Interviewer: The target is a DUF2714 domain-containing protein from an unclassified Mycoplasma.

Target sequence: MASKVTAHCAKCNINYTYLFGESDQLILFNIFLDEYKKSQIELFDKEKFINYFKPIFLENIQEFKEFSEEKQLELLNDNYAKILNFFFPEEIELIKKNIVMNHNIEVFPIINTNLTETERSIISVPIMKIKFLTGEEYVRQYSNNVAYVQFTPDQQFLTCPVHLDLTAQFISEEKV

Starting nanobody: EVQLVESGGGLVQAGGSLRLSCVASGITIEDHAMAWYRQPPGNERDWVATIKDFNRRYADSVKGRFTVSRDNAKNTLYLQMNSLEPEDTATYYCWDNKNEIWGQGTLVTVSS

The two are predicted to dock like this:
Amino acid sequence: MASKVTAHCAKCNINYTYLFGESDQLILFNIFLDEYKKSQIELFDKEKFINYFKPIFLENIQEFKEFSEEKQLELLNDNYAKILNFFFPEEIELIKKNIVMNHNIEVFPIINTNLTETERSIISVPIMKIKFLTGEEYVRQYSNNVAYVQFTPDQQFLTCPVHLDLTAQFISEEKV
Amino acid sequence: EVQLVESGGGLVQAGGSLRLSCVASGITIEDHAMAWYRQPPGNERDWVATIKDFNRRYADSVKGRFTVSRDNAKNTLYLQMNSLEPEDTATYYCWDNKNEIWGQGTLVTVSS
């Protein structure tokens, strides 16, 4: 479950929301890496993906059983395309070259600082962390003029997207 | 049919600049993870740069010299190459990660 934080910036007189943690939209990608690790199958290969996941879909998705074979294949292809579009090409290469031991994919709030003050907003992005058998770690980073939302040590203030300063006062947290 | 077509390669002196283009057809690339790769003569393809959404990533060998960008209205991916070195000599390929499609490549030769 993700945490939705609401904070108020007195300088902007605006409430902002920040999303942290495990999002439902990332479940597919966490499951994919779990199955990749468990199966020892090259699941970045389309045919292997379809063959591996088809029985899993049949067992776990009631509506999937009722679809024609053509519709079943379409759905599997759509999920495969989502997998390939989620990972960066160089991440796929890195994962294929190594043995994944642990992974975690969570949402984290950032700000695109290439935008002007009036265009800035809080953006929820996936942060992927992978630990390999070698002991090396990979963390997906967003590099082009991105500010990662910060907290004061007492967690009472968060980064305001307009000011890029710790002026958004914490109001509430809700699990979503 | 999905196609990627690179252009803009050529001969350039060391220290020079060149801008490569990759025009996509049959798909809209706006939300795709797209990449540039290069294959130096007699070597394997090496990753150069990736763009997805606002995120842009670069191989260490090109950081600060190359810039990847995208023009969504033209459905085109760009690679701006500055401060070119002879080691940058290669055939440059455009890659669409979602569709697993390569372009045909464009040759860049950097003379000393």

Designer: All structures and binding outcomes here are computed predictions, not measurements.

Interviewer: Numbering sequentially along each chain, the first mutant swaps the binder's R to N at position 56, in CDR2. What happens?

Designer: R56 only grazes the target's S143. The mutant ranks far worse than the starting design, our baseline, and has no reliable pose. So faint a contact doesn't explain the drop.

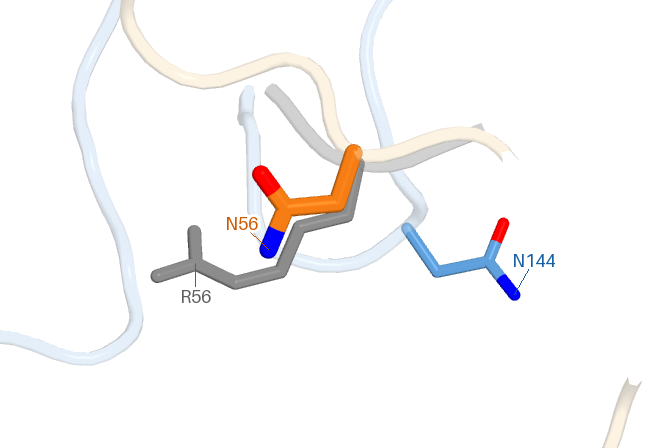
R to N at position 56 near target N144, with the old side chain gray, the new one orange and the target blue. Throughout, dashed lines are the polar contacts of just the one model drawn; some don't hold up in repeat predictions, and the text doesn't count them.

Interviewer: What about F to Y at position 54, in the same loop?

Designer: F54 rests against the target's I110, V125, Y142 and V146. The modelled interaction gets weaker. Tyrosine keeps I110 but trades the others for N112 and I123, and binder W47 loses its hydrogen bond to target E90. The added hydroxyl may fit poorly in this hydrophobic patch.

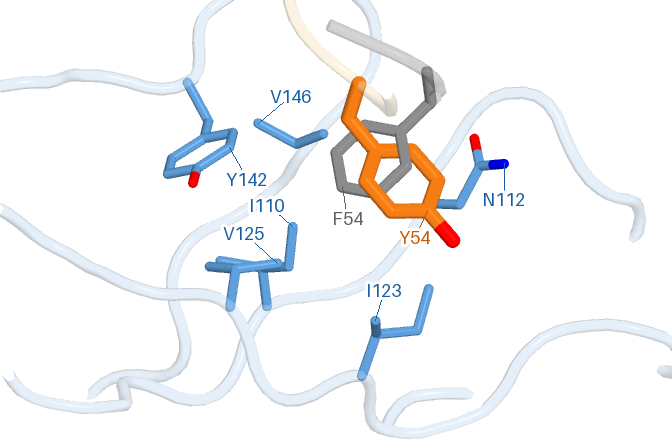
F to Y at position 54, with target I110, N112, I123, V125, Y142 and V146.

Interviewer: And next door, N to V at position 55?

Designer: N55 touches target F88 and Y142 and hydrogen-bonds to the backbone of S143. This mutant ranks better and becomes the baseline. Valine gives up the hydrogen bond but keeps both aromatic neighbours, which probably suit a nonpolar side chain better than an amide.

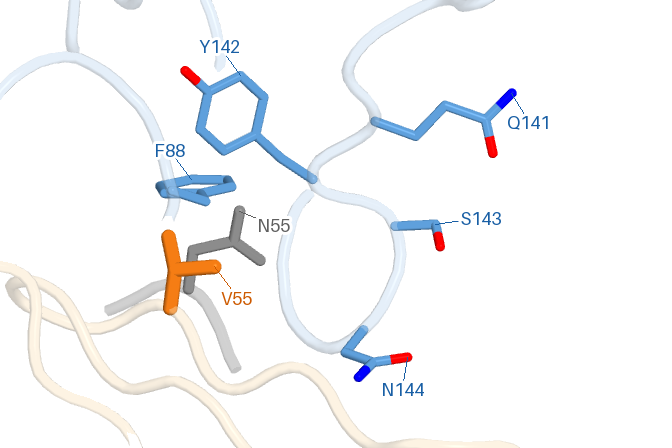
N to V at position 55, with target F88, Y142 and S143.

Interviewer: How does A to I at position 33, in CDR1, fare alongside F to L at position 54?

Designer: A33 makes a backbone hydrogen bond to target N85. F54 now lies against target I110, N112 and V146, with a backbone bond to N145. The pair is predicted to impair binding. I33 reaches target N85, F86, F88 and P89, while L54 only brushes its surroundings. Lost packing at 54 may outweigh the gain at 33, but this mutant cannot separate them.

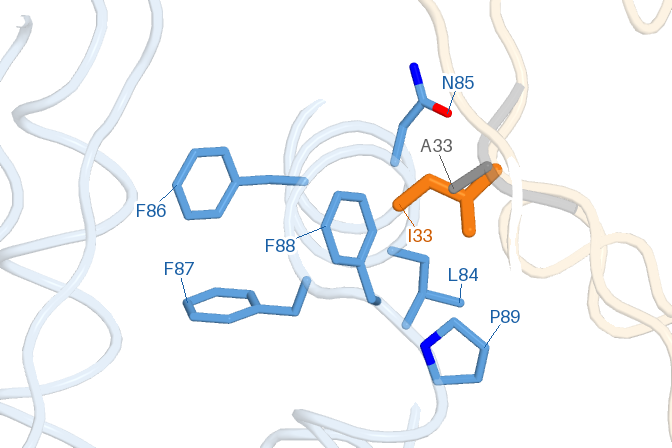
A to I at position 33, with target N85, F86, F88 and P89.

Interviewer: What of H to W at position 32, with F to N at position 54?

Designer: H32, in CDR1, skims target N85, and F54 sits on its hydrophobic patch. The ranking is essentially unchanged, so the baseline stays. W32 lies against target A81, L84 and N85, while N54 finds no lasting partner and binder D31 and A33 lose their backbone bonds to N85. The tryptophan's broad surface may offset those losses.

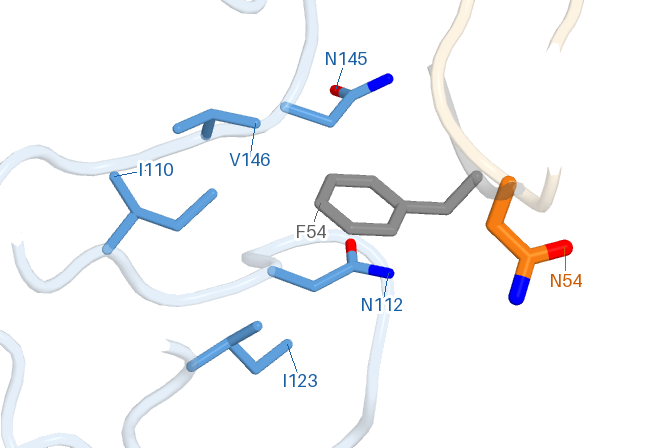
F to N at position 54, with target I110, N112, N145 and V146.

Interviewer: And F to Y at position 54, now with V55 beside it?

Designer: F54 starts against target I110, N112 and V146. This mutant is predicted to bind far more weakly, and its placement is uncertain. Tyrosine falls behind in both backgrounds, suggesting that the hydroxyl is hard to accommodate.

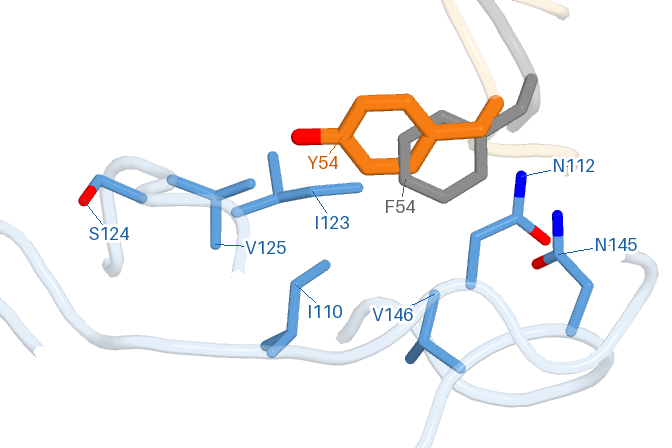
F to Y at position 54, with target I110, N112, N145 and V146.

Interviewer: What does K to L at position 52 do?

Designer: K52, in CDR2, hydrogen-bonds to the backbone of target N85 and leans on F88. The modelled interaction gets much weaker, with no dependable pose. Lysine probably does two jobs, packing with its carbon chain and donating a hydrogen bond from its tip. Leucine can only pack.

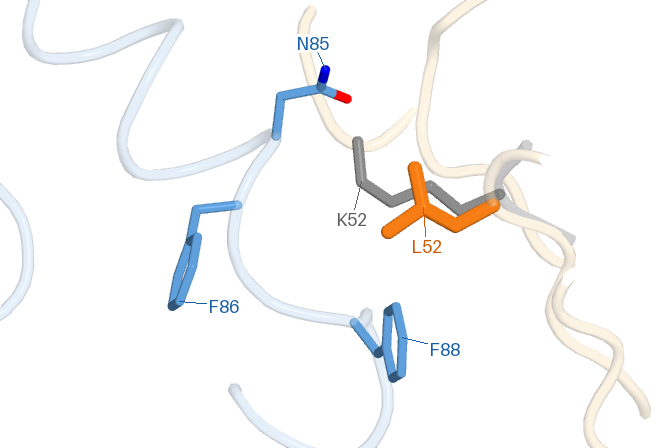
K to L at position 52, overlaid on the baseline pose, with target N85, F86 and F88.

Interviewer: Suppose F to Y at position 54 comes with R to Q at position 57?

Designer: F54 occupies the same patch. R57, also in CDR2, forms a salt bridge with target E90, hydrogen-bonds to Y138 and touches F88. The mutant ranks far worse and cannot be placed reliably. Tyrosine alone already does that, so we learn little about glutamine.

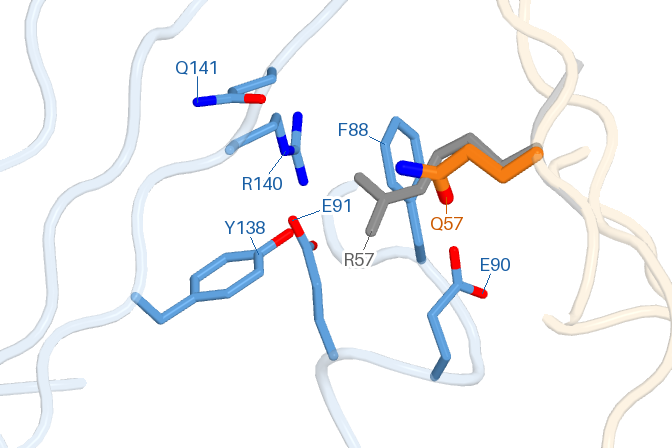
R to Q at position 57, overlaid on the baseline pose, with target F88, E90 and Y138.

Interviewer: How about T to I at position 50?

Designer: T50, in CDR2, nestles against target F88 and P89 and hydrogen-bonds to E90. The swap is predicted to impair binding severely, leaving no convincing pose. Isoleucine keeps threonine's branching but adds bulk and lacks the hydroxyl, probably depriving E90 of a partner.

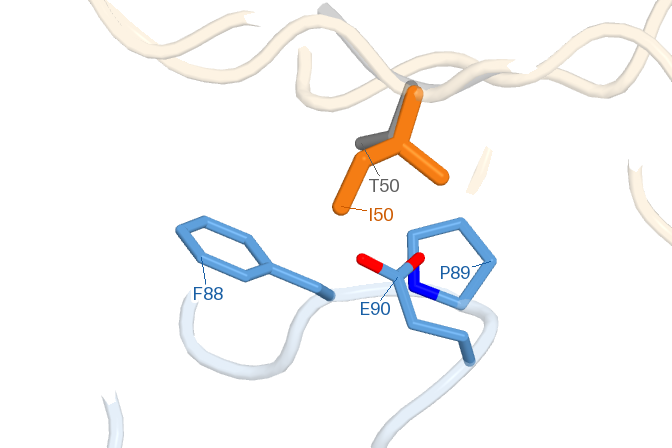
T to I at position 50, overlaid on the baseline pose, with target F88, P89 and E90.

Interviewer: And A to I at position 33 by itself?

Designer: A33 offers just its backbone bond to target N85. This mutant is predicted to bind more tightly and becomes the baseline, retaining V55. Isoleucine covers target N85, F88 and P89, although binder A35 and Y37 let go of P89 and D31 loses its bond to N85. It likely fills space that alanine leaves empty. That also points to L54 as the liability in the earlier pair.

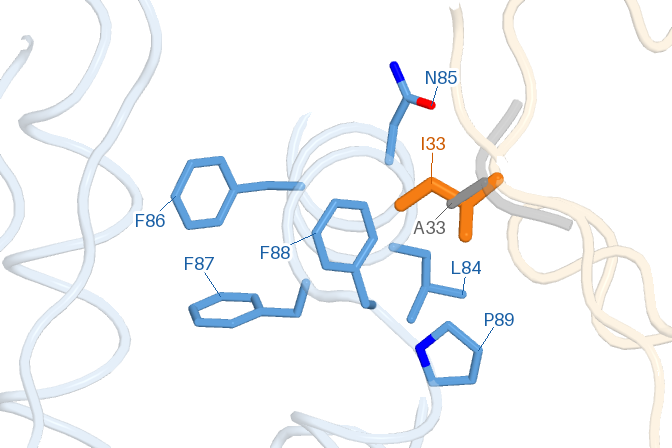
A to I at position 33, with target N85, F88 and P89.

Interviewer: What comes of T to D at position 28, together with R to N at position 57?

Designer: T28, in CDR1, has no persistent target contact. R57 has its salt bridge to target E90, plus contacts with F88, Y138 and the Q141 backbone. The modelled interaction gets stronger, and both swaps join the baseline. D28 still makes no lasting contact, and N57 only hydrogen-bonds to E90. Binder D31 and I33 regain backbone bonds to target N85, while Y37 releases target E93. The loops may settle more comfortably, but neither swap can be credited alone.

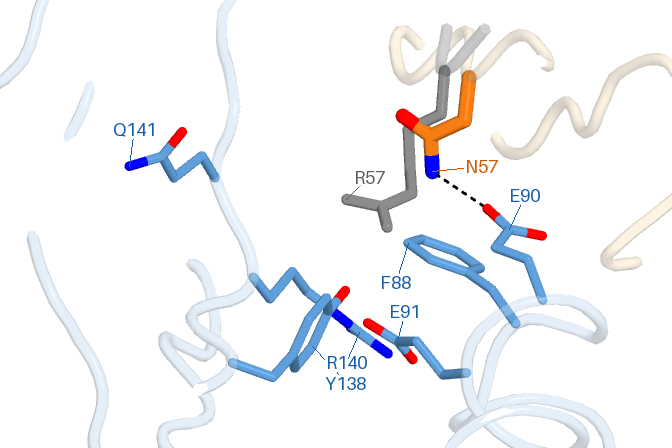
R to N at position 57, with target F88, E90, Y138 and Q141.

Interviewer: Then I to V at position 33, with E to Y at position 100?

Designer: I33 now touches target N85, F86 and F88. E100, in CDR3, hydrogen-bonds to target Y80 and rests against it and L84. The pair ranks far worse. V33 keeps N85 and F88 and trades F86 for P89, but Y100 merely grazes L84, and binder K52 loses its bond to N85. Those missing hydrogen bonds may matter, though either swap could be responsible.

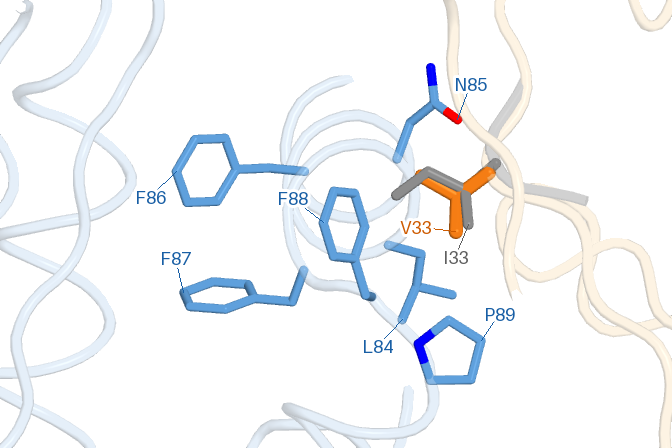
I to V at position 33, with target N85, F86, F88 and P89.

Interviewer: What about I to L at position 33?

Designer: I33 has that same packing, plus its backbone bond to target N85. The mutant is predicted to bind much more weakly, and no trustworthy pose emerges. These side chains are equal in size, so shape is the likely issue: isoleucine branches next to the backbone, leucine one carbon further out.

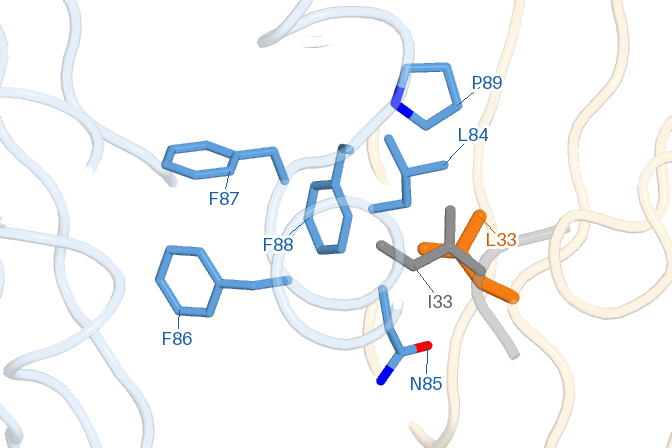
I to L at position 33, with target N85, F86, F88 and P89.

Interviewer: And T to H at position 50?

Designer: T50 still contacts target F88, P89 and E90. The modelled interaction gets far weaker. The binder shifts, putting H50 against target I99 and L133. Binder K52 loses its bond to target N85, and F54 leaves target Y142 and V146. The ring is probably too bulky for threonine's place.

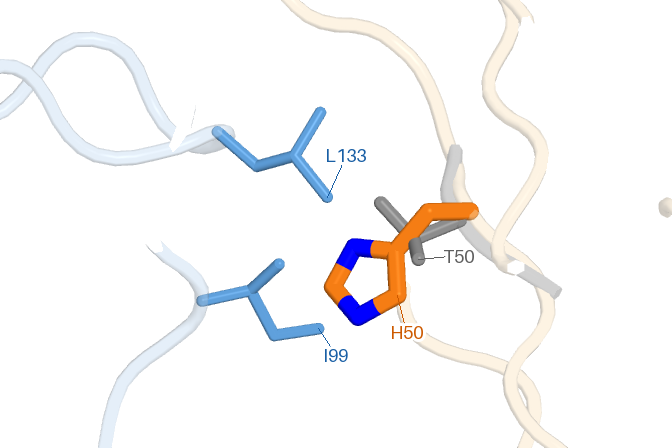
T to H at position 50, with the old binder overlaid on the new pose beside target I99 and L133.

Interviewer: How does Y to W at position 58 fare?

Designer: Y58, in CDR2, has no regular partner on the target. The mutant ranks worse. Tryptophan only just reaches target N144, and the contacts offer no clear explanation.

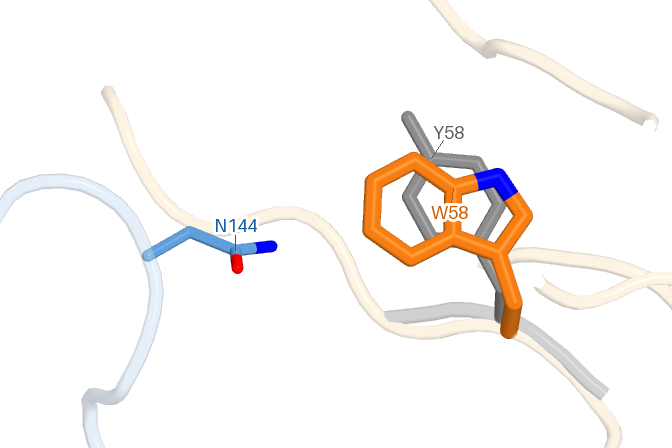
Y to W at position 58, with target N144.

Interviewer: What happens with T to M at position 50?

Designer: T50 holds target E90 by a hydrogen bond, beside F88 and P89. The swap is predicted to impair binding greatly, with no well-defined pose. Even flexible methionine fares like isoleucine and histidine, suggesting that this site needs small size, a hydroxyl, or both.

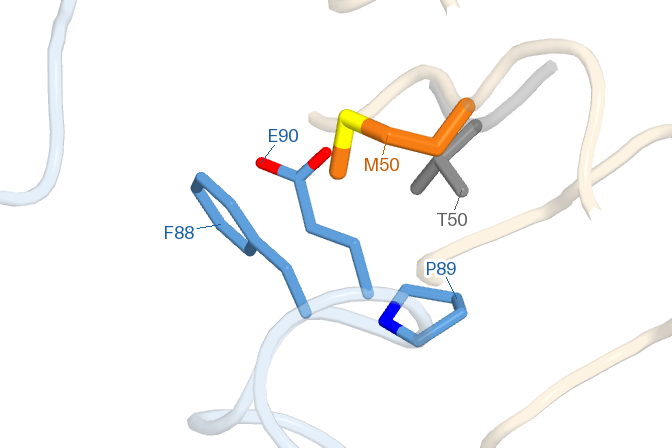
T to M at position 50, with target F88, P89 and E90.

Interviewer: And N to V at position 97, in CDR3?

Designer: N97 hydrogen-bonds to the backbone of target L84 and F87 and touches P89. The mutant ranks far worse and lacks a credible pose. Valine's side chain cannot make those bonds, which probably anchor the loop. The same swap helps at position 55, so an amide's value seems to depend on its partners.

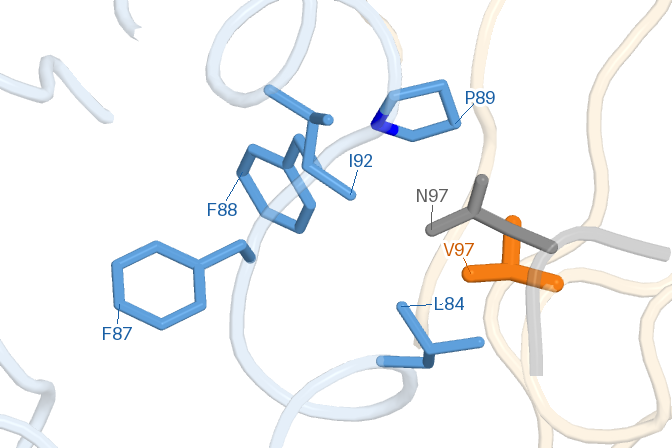
N to V at position 97, with target L84, F87 and P89.

Interviewer: Which design comes out best overall?

Designer: The one carrying T to D at position 28, A to I at position 33, N to V at position 55 and R to N at position 57. It ranks far better than the start, and its interface is predicted with confidence.

Final nanobody: EVQLVESGGGLVQAGGSLRLSCVASGIDIEDHIMAWYRQPPGNERDWVATIKDFVRNYADSVKGRFTVSRDNAKNTLYLQMNSLEPEDTATYYCWDNKNEIWGQGTLVTVSS

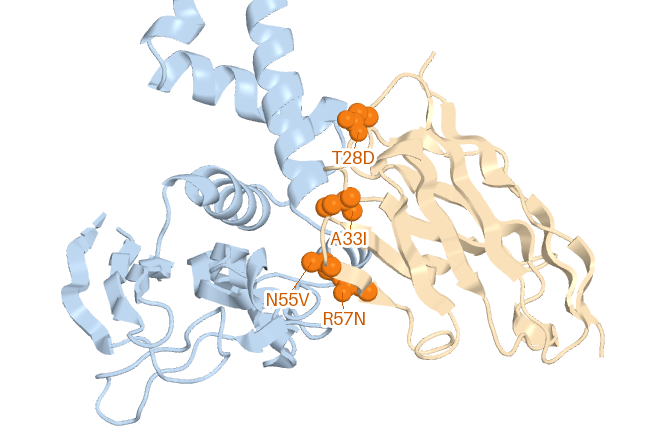
The final complex, with the target pale blue, the binder pale orange and the changed side chains as orange spheres.

Interviewer: So what does this target want from a binder?

Designer: The predictions favor closely fitted packing and well-placed hydrogen bonds along the target's stretch from L84 to E90. Nonpolar side chains branched near the backbone, the binder's I33 and V55, suit target F88, while binder F54 covers the hydrophobic patch of I110, V125, Y142 and V146.

On the polar side, they favor keeping the binder's K52 and N97 to bond with the target backbone, and its small T50 to meet target E90 alongside W47 and N57. A salt bridge from position 57 appears dispensable. Binder D31, K98 and E100 add contacts between target Y80 and N85, though none is tested alone.

The predictions argue against larger residues at 50, leucine at 33, nonpolar replacements at 52 or 97, and tyrosine or probably leucine at 54. Asparagine at 54 breaks even when paired with W32. They also favor keeping the binder's R56 and Y58, since a residue that hardly touches the target is not necessarily free to change.